Side-chain changes in a minibinder against a DUF1905 domain-containing protein

The target was a DUF1905 domain-containing protein from a Gemmatimonadota bacterium.

Target sequence: MPDPQRFRATLYAVGINRCVDVPARVSRALGGAARIPVRGAIGAVGFESTLTPRGHGRHRLFVHSRVWRTLGVDRGAAVTVTLEPATPRPVSVPPLPPDLRGALGRRPLAARAFSALTPTLKREVIRWLTAAKRPDTRERRLEVGLERIEERYQRQRRP

Starting binder sequence: QDLEDAKFELFLQFFDMYIEILYEYEESSSSSSSEDAIYDLLDKLSVFENSFDEKMDELEEKFQ

Structure prediction before any mutation:
Amino acid sequence: MPDPQRFRATLYAVGINRCVDVPARVSRALGGAARIPVRGAIGAVGFESTLTPRGHGRHRLFVHSRVWRTLGVDRGAAVTVTLEPATPRPVSVPPLPPDLRGALGRRPLAARAFSALTPTLKREVIRWLTAAKRPDTRERRLEVGLERIEERYQRQRRP
Amino acid sequence: QDLEDAKFELFLQFFDMYIEILYEYEESSSSSSSEDAIYDLLDKLSVFENSFDEKMDELEEKFQ
């Protein structure tokens, strides 16, 4: 296992996100994979994250709002970051409920739209369906949700 | 349930942007685009996903 890596970086913004760039030497020391699960700290605040690729073996670290708010820092602040490899945290996708599986089988375009979702987004759709406790409410949410997902998918595919 | 409905509406807002980026990625892969262009699209996906995660956490905090 690689030793913990320490570096200084300046926070910057990408939309609502705060980020630091990871030095190439650090990316290589952590194994150089495209996505690198890490455990780290900025100041006294610990976190777990995954380094995301920027090309040419370089990475970006997204700093969760809980971290930079707790530290009282924002864009433009120089911080000292410590990173070490972490065990990958699997992104779990719950088994498809039978009614969702059946509805997707009857809606080929909705099935394609659903399959294009990230595991995180699939999990949220499934969670929304399962939050409805009554079967009739659940069926209504399924129909409305799939219809909206299909409509949005069709809008984006138009030539 | 208000929280779950709000989370689903936020998901739908982000879905359009996600699909748009995915179409750009498919076009770039088919046209033999440069490695830099492909990594730019993967970076856009990472930024998008992290923004979604941040907003979902914010919603959950709001409804506590």

All structures and binding effects below were computed, not measured.

Mutant 1. With E4A, E49W, E54K and D57E, the predicted complex was far looser than with the starting design, the first baseline. On binder helix 2, E54 had hydrogen-bonded to target S65, and D57 to target H64. Disrupting these bonds may have mattered, but the mutant had no reliable bound structure to show it.

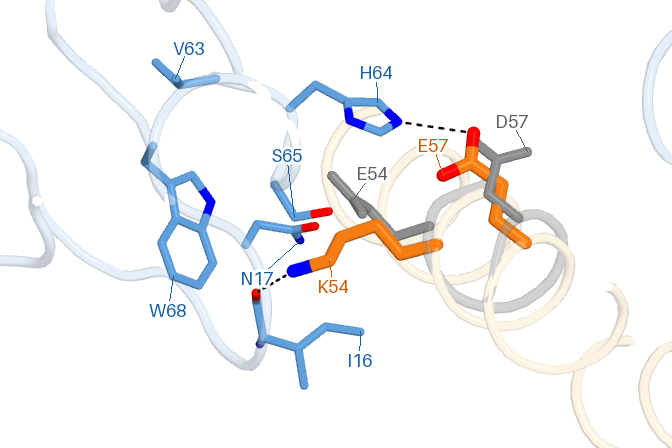
E54K and D57E near target H64 and S65, with old side chains gray, new ones orange and target residues blue. Dashes in these pictures mark polar contacts in a single prediction; only those that persist from model to model count as bonds in the text.

Mutant 2. With I19D and D43E, the binder was expected to bind much less tightly. I19, on helix 1, had rested against target Y153 and Q156, and D43 had formed a salt bridge with target R60. No dependable pose emerged, though a charge replacing a hydrophobic contact was a plausible cause.

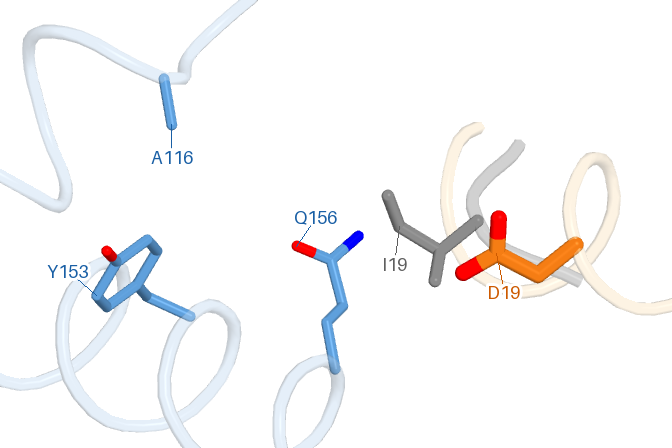
I19D near target A116, Y153 and Q156.

Mutant 3. In terms of modelled binding, S46A and N50M made the binder superior to the baseline. A46 kept serine's contacts with target T52 and F62, while M50 gave up a hydrogen bond to target N17 and lay against F62. Nonpolar side chains presumably suited this aromatic patch. Both changes entered the baseline.

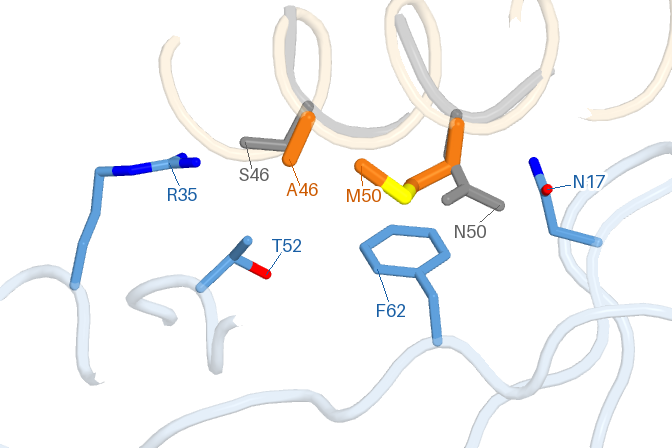
S46A and N50M near target N17, T52 and F62.

Mutant 4. Predicted binding after E4A and K7R was better than that of the baseline. K7 had by now only grazed target E124, whereas the longer arginine formed a salt bridge with it, despite the like charge of target R127 nearby. A4 lost glutamate's packing against target A131, and binder D2 gained a salt bridge to target R141. Both changes were carried forward.

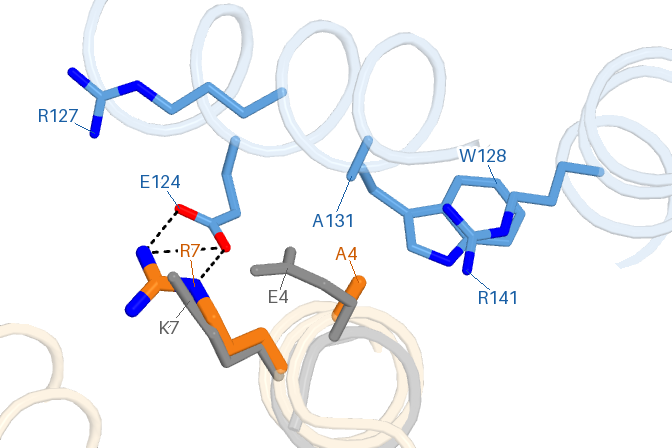
E4A and K7R near target E124, R127, W128 and A131.

Mutant 5. Per the model, F8Y, F11W, L12V and M50L probably lowered affinity sharply. Binder F8, F11 and L12 had covered a largely hydrophobic surface including target L121, V125, W128 and I149. Enlarging two side chains and shortening the third may have spoiled the fit, but no credible pose was available to confirm this.

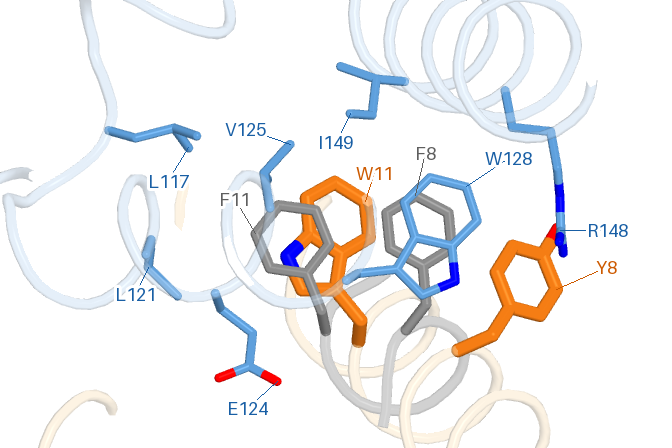
F11W and F8Y, laid onto the earlier design's pose, near target L121, V125, W128 and I149.

Mutant 6. In our computational screen, S51N and K55I were predicted to weaken binding greatly. Both positions still touched target I16, and N51 kept the hydrogen bond to target N17, so local contacts did not explain the result. Farther away, binder D16 lost its bond to target Q156, and binder E20 and Y23 lost target R158.

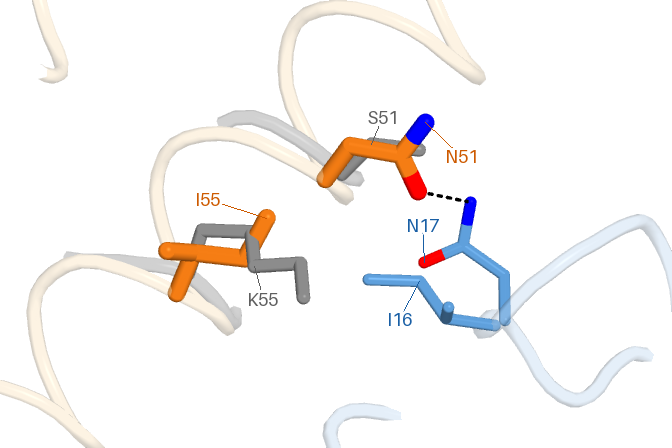
S51N and K55I near target I16 and N17.

Mutant 7. The modelled complex with the binder bearing F11R and Y18T was far looser than with the baseline. F11 had sat among target L117, L121, V125 and I149, likely a poor setting for a charge. Y18 had packed on target L117, T118 and L121 and hydrogen-bonded to the target A116 backbone. The mutant could not be placed with confidence.

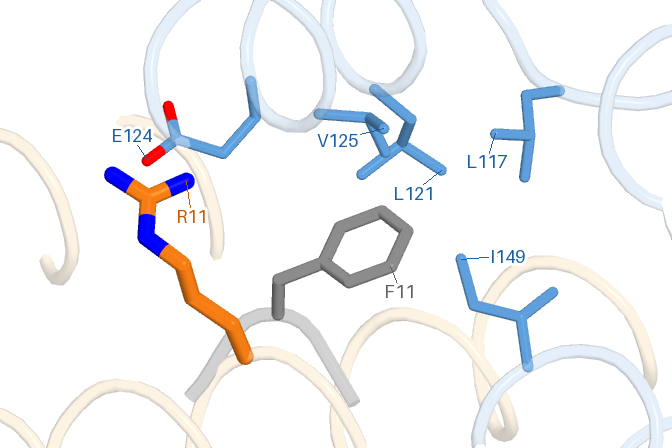
F11R, laid onto the earlier design's pose, near target L117, L121, V125 and I149.

Mutant 8. With A4P, F11I, Y23K and V47Q, the binder was expected to bind more tightly. P4 made a backbone hydrogen bond to target W128. I11 touched only target E124 and V125, but neighboring binder F8, L12 and F15 gained contacts, perhaps because the smaller residue let helix 1 settle. K23 traded packing for a hydrogen bond to the target Q156 backbone, and Q47 kept valine's contacts with target V14 and F62. All four entered the baseline, their separate contributions unknown.

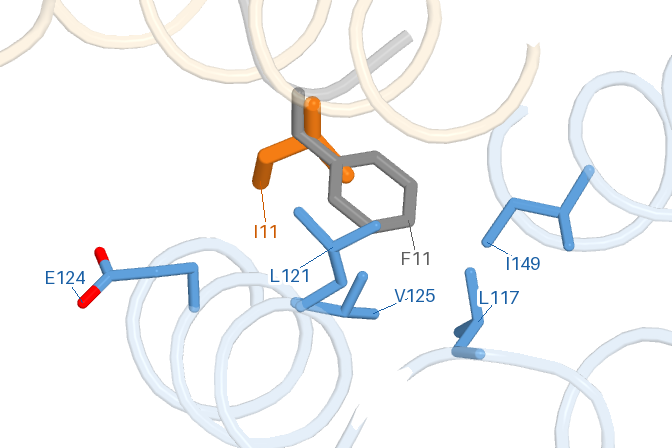
F11I near target L121, E124 and V125.

Mutant 9. For predicted binding, Y18R and E58R made the binder far inferior to the baseline. R18 touched target T118 as tyrosine had, and R58 merely brushed target I16. Binder F8, I19 and K23 each lost a contact. Added positive charge may have been unwelcome against this arginine-rich target.

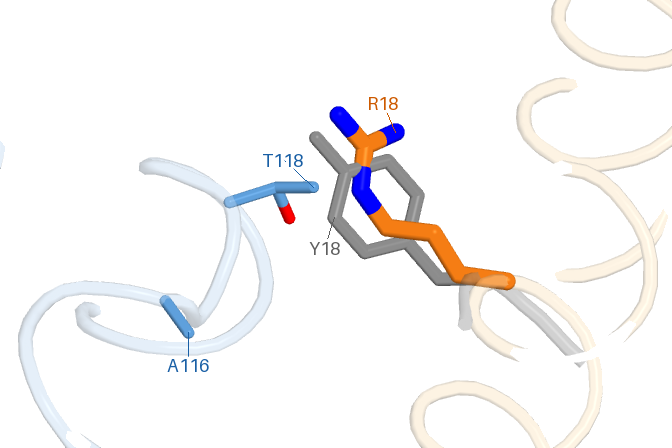
Y18R near target A116 and T118.

Mutant 10. Computed binding after R7K, E9D, L12I and F48M was about on par with the baseline. D9 kept the salt bridge to target R148, and I12 still packed on target R148 and I149, though it lost R152. K7 let go of target E124, and M48 only skimmed target T118. These conservative changes seemed tolerated together but were not kept.

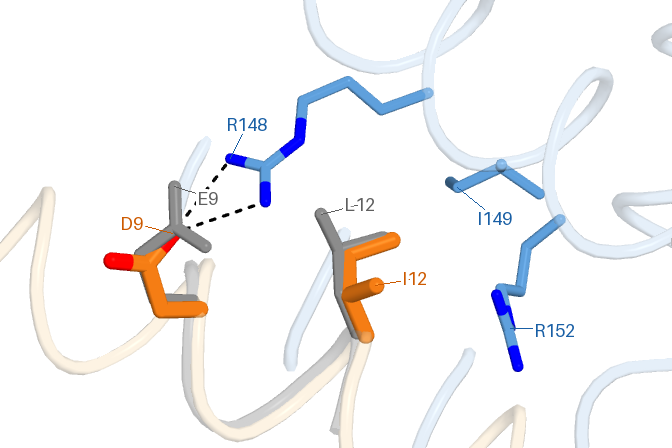
L12I and E9D near target R148, I149 and R152.

Mutant 11. Per the model, Q13E and F48Q probably reduced affinity greatly. Q13 had scarcely reached target R152, whereas F48 had packed on target T118 and L121. Neither replacement made a steady contact, and binder E49 and F52 both lost target T120. Since methionine had been tolerated, position 48 may have needed nonpolar character more than a ring.

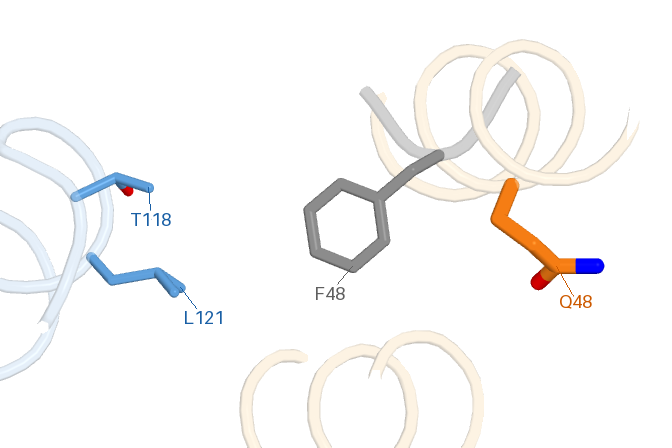
F48Q near target T118 and L121.

Mutant 12. E49V and F52S were predicted to weaken binding severely. E49 had hydrogen-bonded to target T120, and F52 had covered target T120, L121 and E124. Valine could not make that bond and serine offered little packing surface, although without a trustworthy pose this remained an inference.

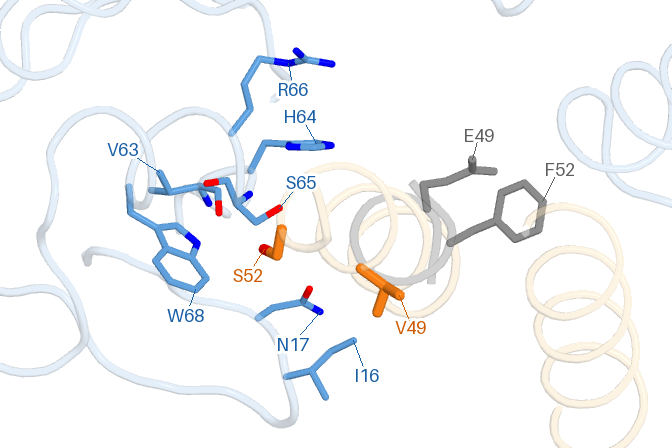
F52S and E49V, laid onto the earlier design's pose, with target I16, N17, H64 and S65.

Mutant 13. The predicted complex with the binder bearing F15Y and E49D was looser than with the baseline. Y15 hydrogen-bonded to the target A113 backbone and touched target L121, but lost phenylalanine's contacts with target A116 and Y153. The shorter D49 hardly reached target T120. The new bond apparently did not repay these losses.

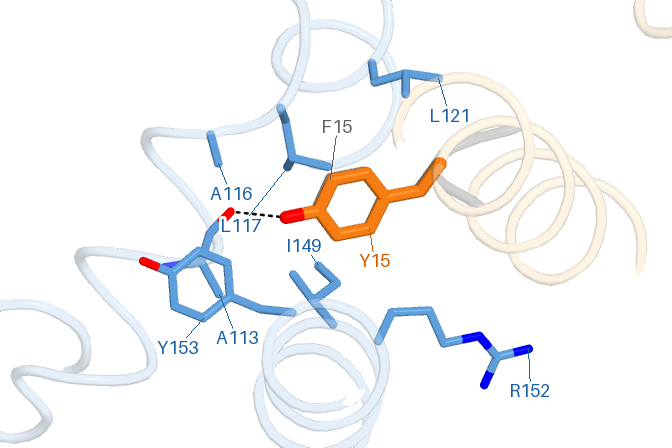
F15Y near target A113, A116, L121 and Y153.

Mutant 14. With F8Y and L42P, the binder was expected to bind less tightly. Y8 gained a hydrogen bond to the target G145 backbone but lost target I149. P42 kept target P53 and lost target R35. Proline within helix 2 may also have strained it, so the tyrosine could not be blamed alone.

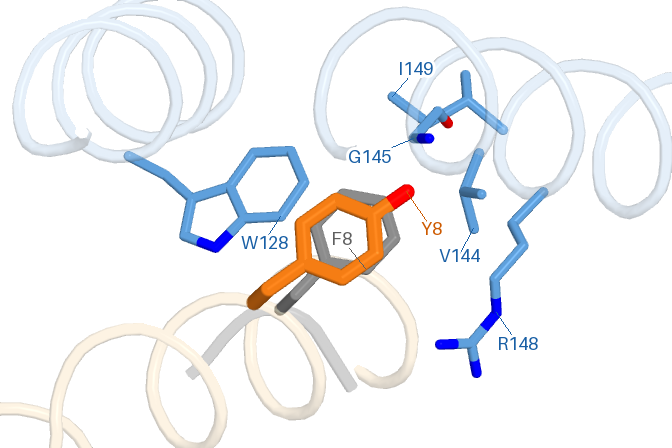
F8Y near target W128, G145 and I149.

Mutant 15. In modelled binding, F14I and E61W left the binder far inferior to the baseline. I14 packed on target L121, which phenylalanine had only brushed, while W61 lost the salt bridge to target R69 and found no steady partner. That loss may have contributed, along with lost contacts at binder F8, L42 and E49.

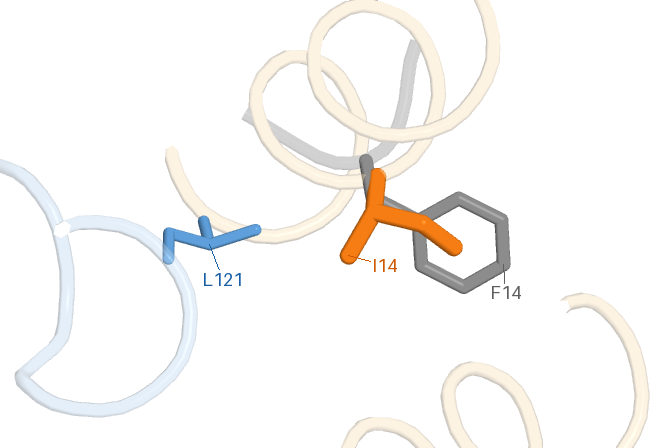
F14I near target L121.

Mutant 16. Predicted binding after F15G, Q47F, F48Y and E54D was much worse than that of the baseline. Glycine, a poor helix former, removed the ring packed among target A116, L117, I149, R152 and Y153, and Y48 lost target T118 and L121. These losses presumably outweighed new bonds from F47 to target N17 and from D54 to target S65 and R69.

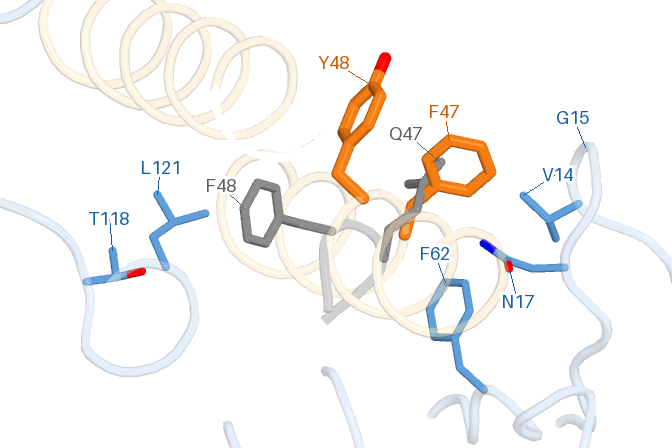
Q47F and F48Y near target N17, F62, T118 and L121.

Mutant 17. Per the model, Y39F and F52Y probably lowered affinity. F39 still lay against target P53 and G55, and Y52 kept its packing while adding a hydrogen bond to target E124. The contacts did not account for the decline, though partly burying a hydroxyl can cost more than its bond returns.

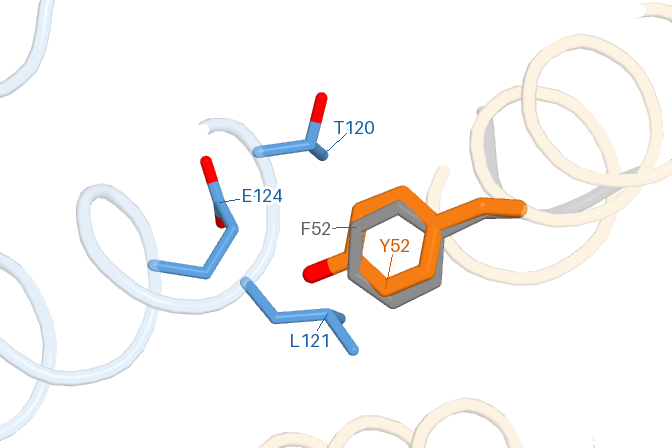
F52Y near target T120, L121 and E124.

The best design was mutant 8, predicted to bind far better than the start. It carried E4P, K7R, F11I, Y23K, S46A, V47Q and N50M.

Final binder sequence: QDLPDARFELILQFFDMYIEILKEYEESSSSSSSEDAIYDLLDKLAQFEMSFDEKMDELEEKFQ

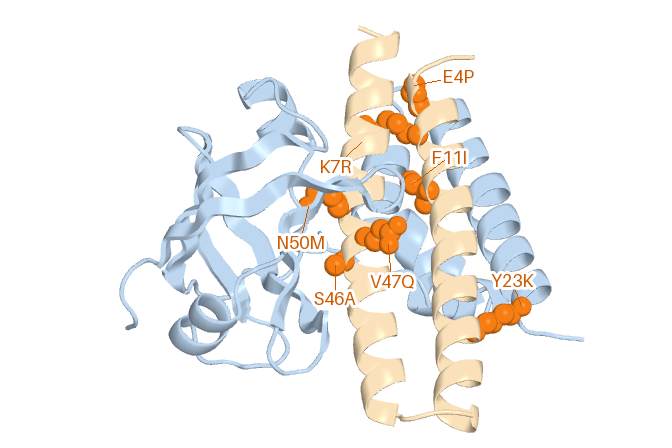
The final complex, with the target pale blue, the binder pale orange and side chains that differ from the start as orange spheres.

The predictions favored a hydrophobic face on binder helix 1, with F8, I11, L12, F15 and I19 covering the target helices around V125, W128, I149 and Y153, and Y18 against target T118. On helix 2, they favored nonpolar A46 and M50 against target F62, and F48 and F52 against target L121. Around these patches, the best design paired binder E9, D16, D43 and E61 with target R148, R152, R60 and R69, and binder R7 with target E124. Binder E49 and S51 hydrogen-bonded to target T120 and N17.

The predictions disfavored mutants with charges at binder positions 11, 18 or 19, polar or tiny residues at 15, 48 or 52, or proline at 42. Every mutant with tyrosine replacing an interface phenylalanine was predicted to bind worse, even when it gained a hydrogen bond. Because changes always came in groups, these preferences were inferences, and they pointed to keeping the hydrophobic packing intact and the polar partners at its edges.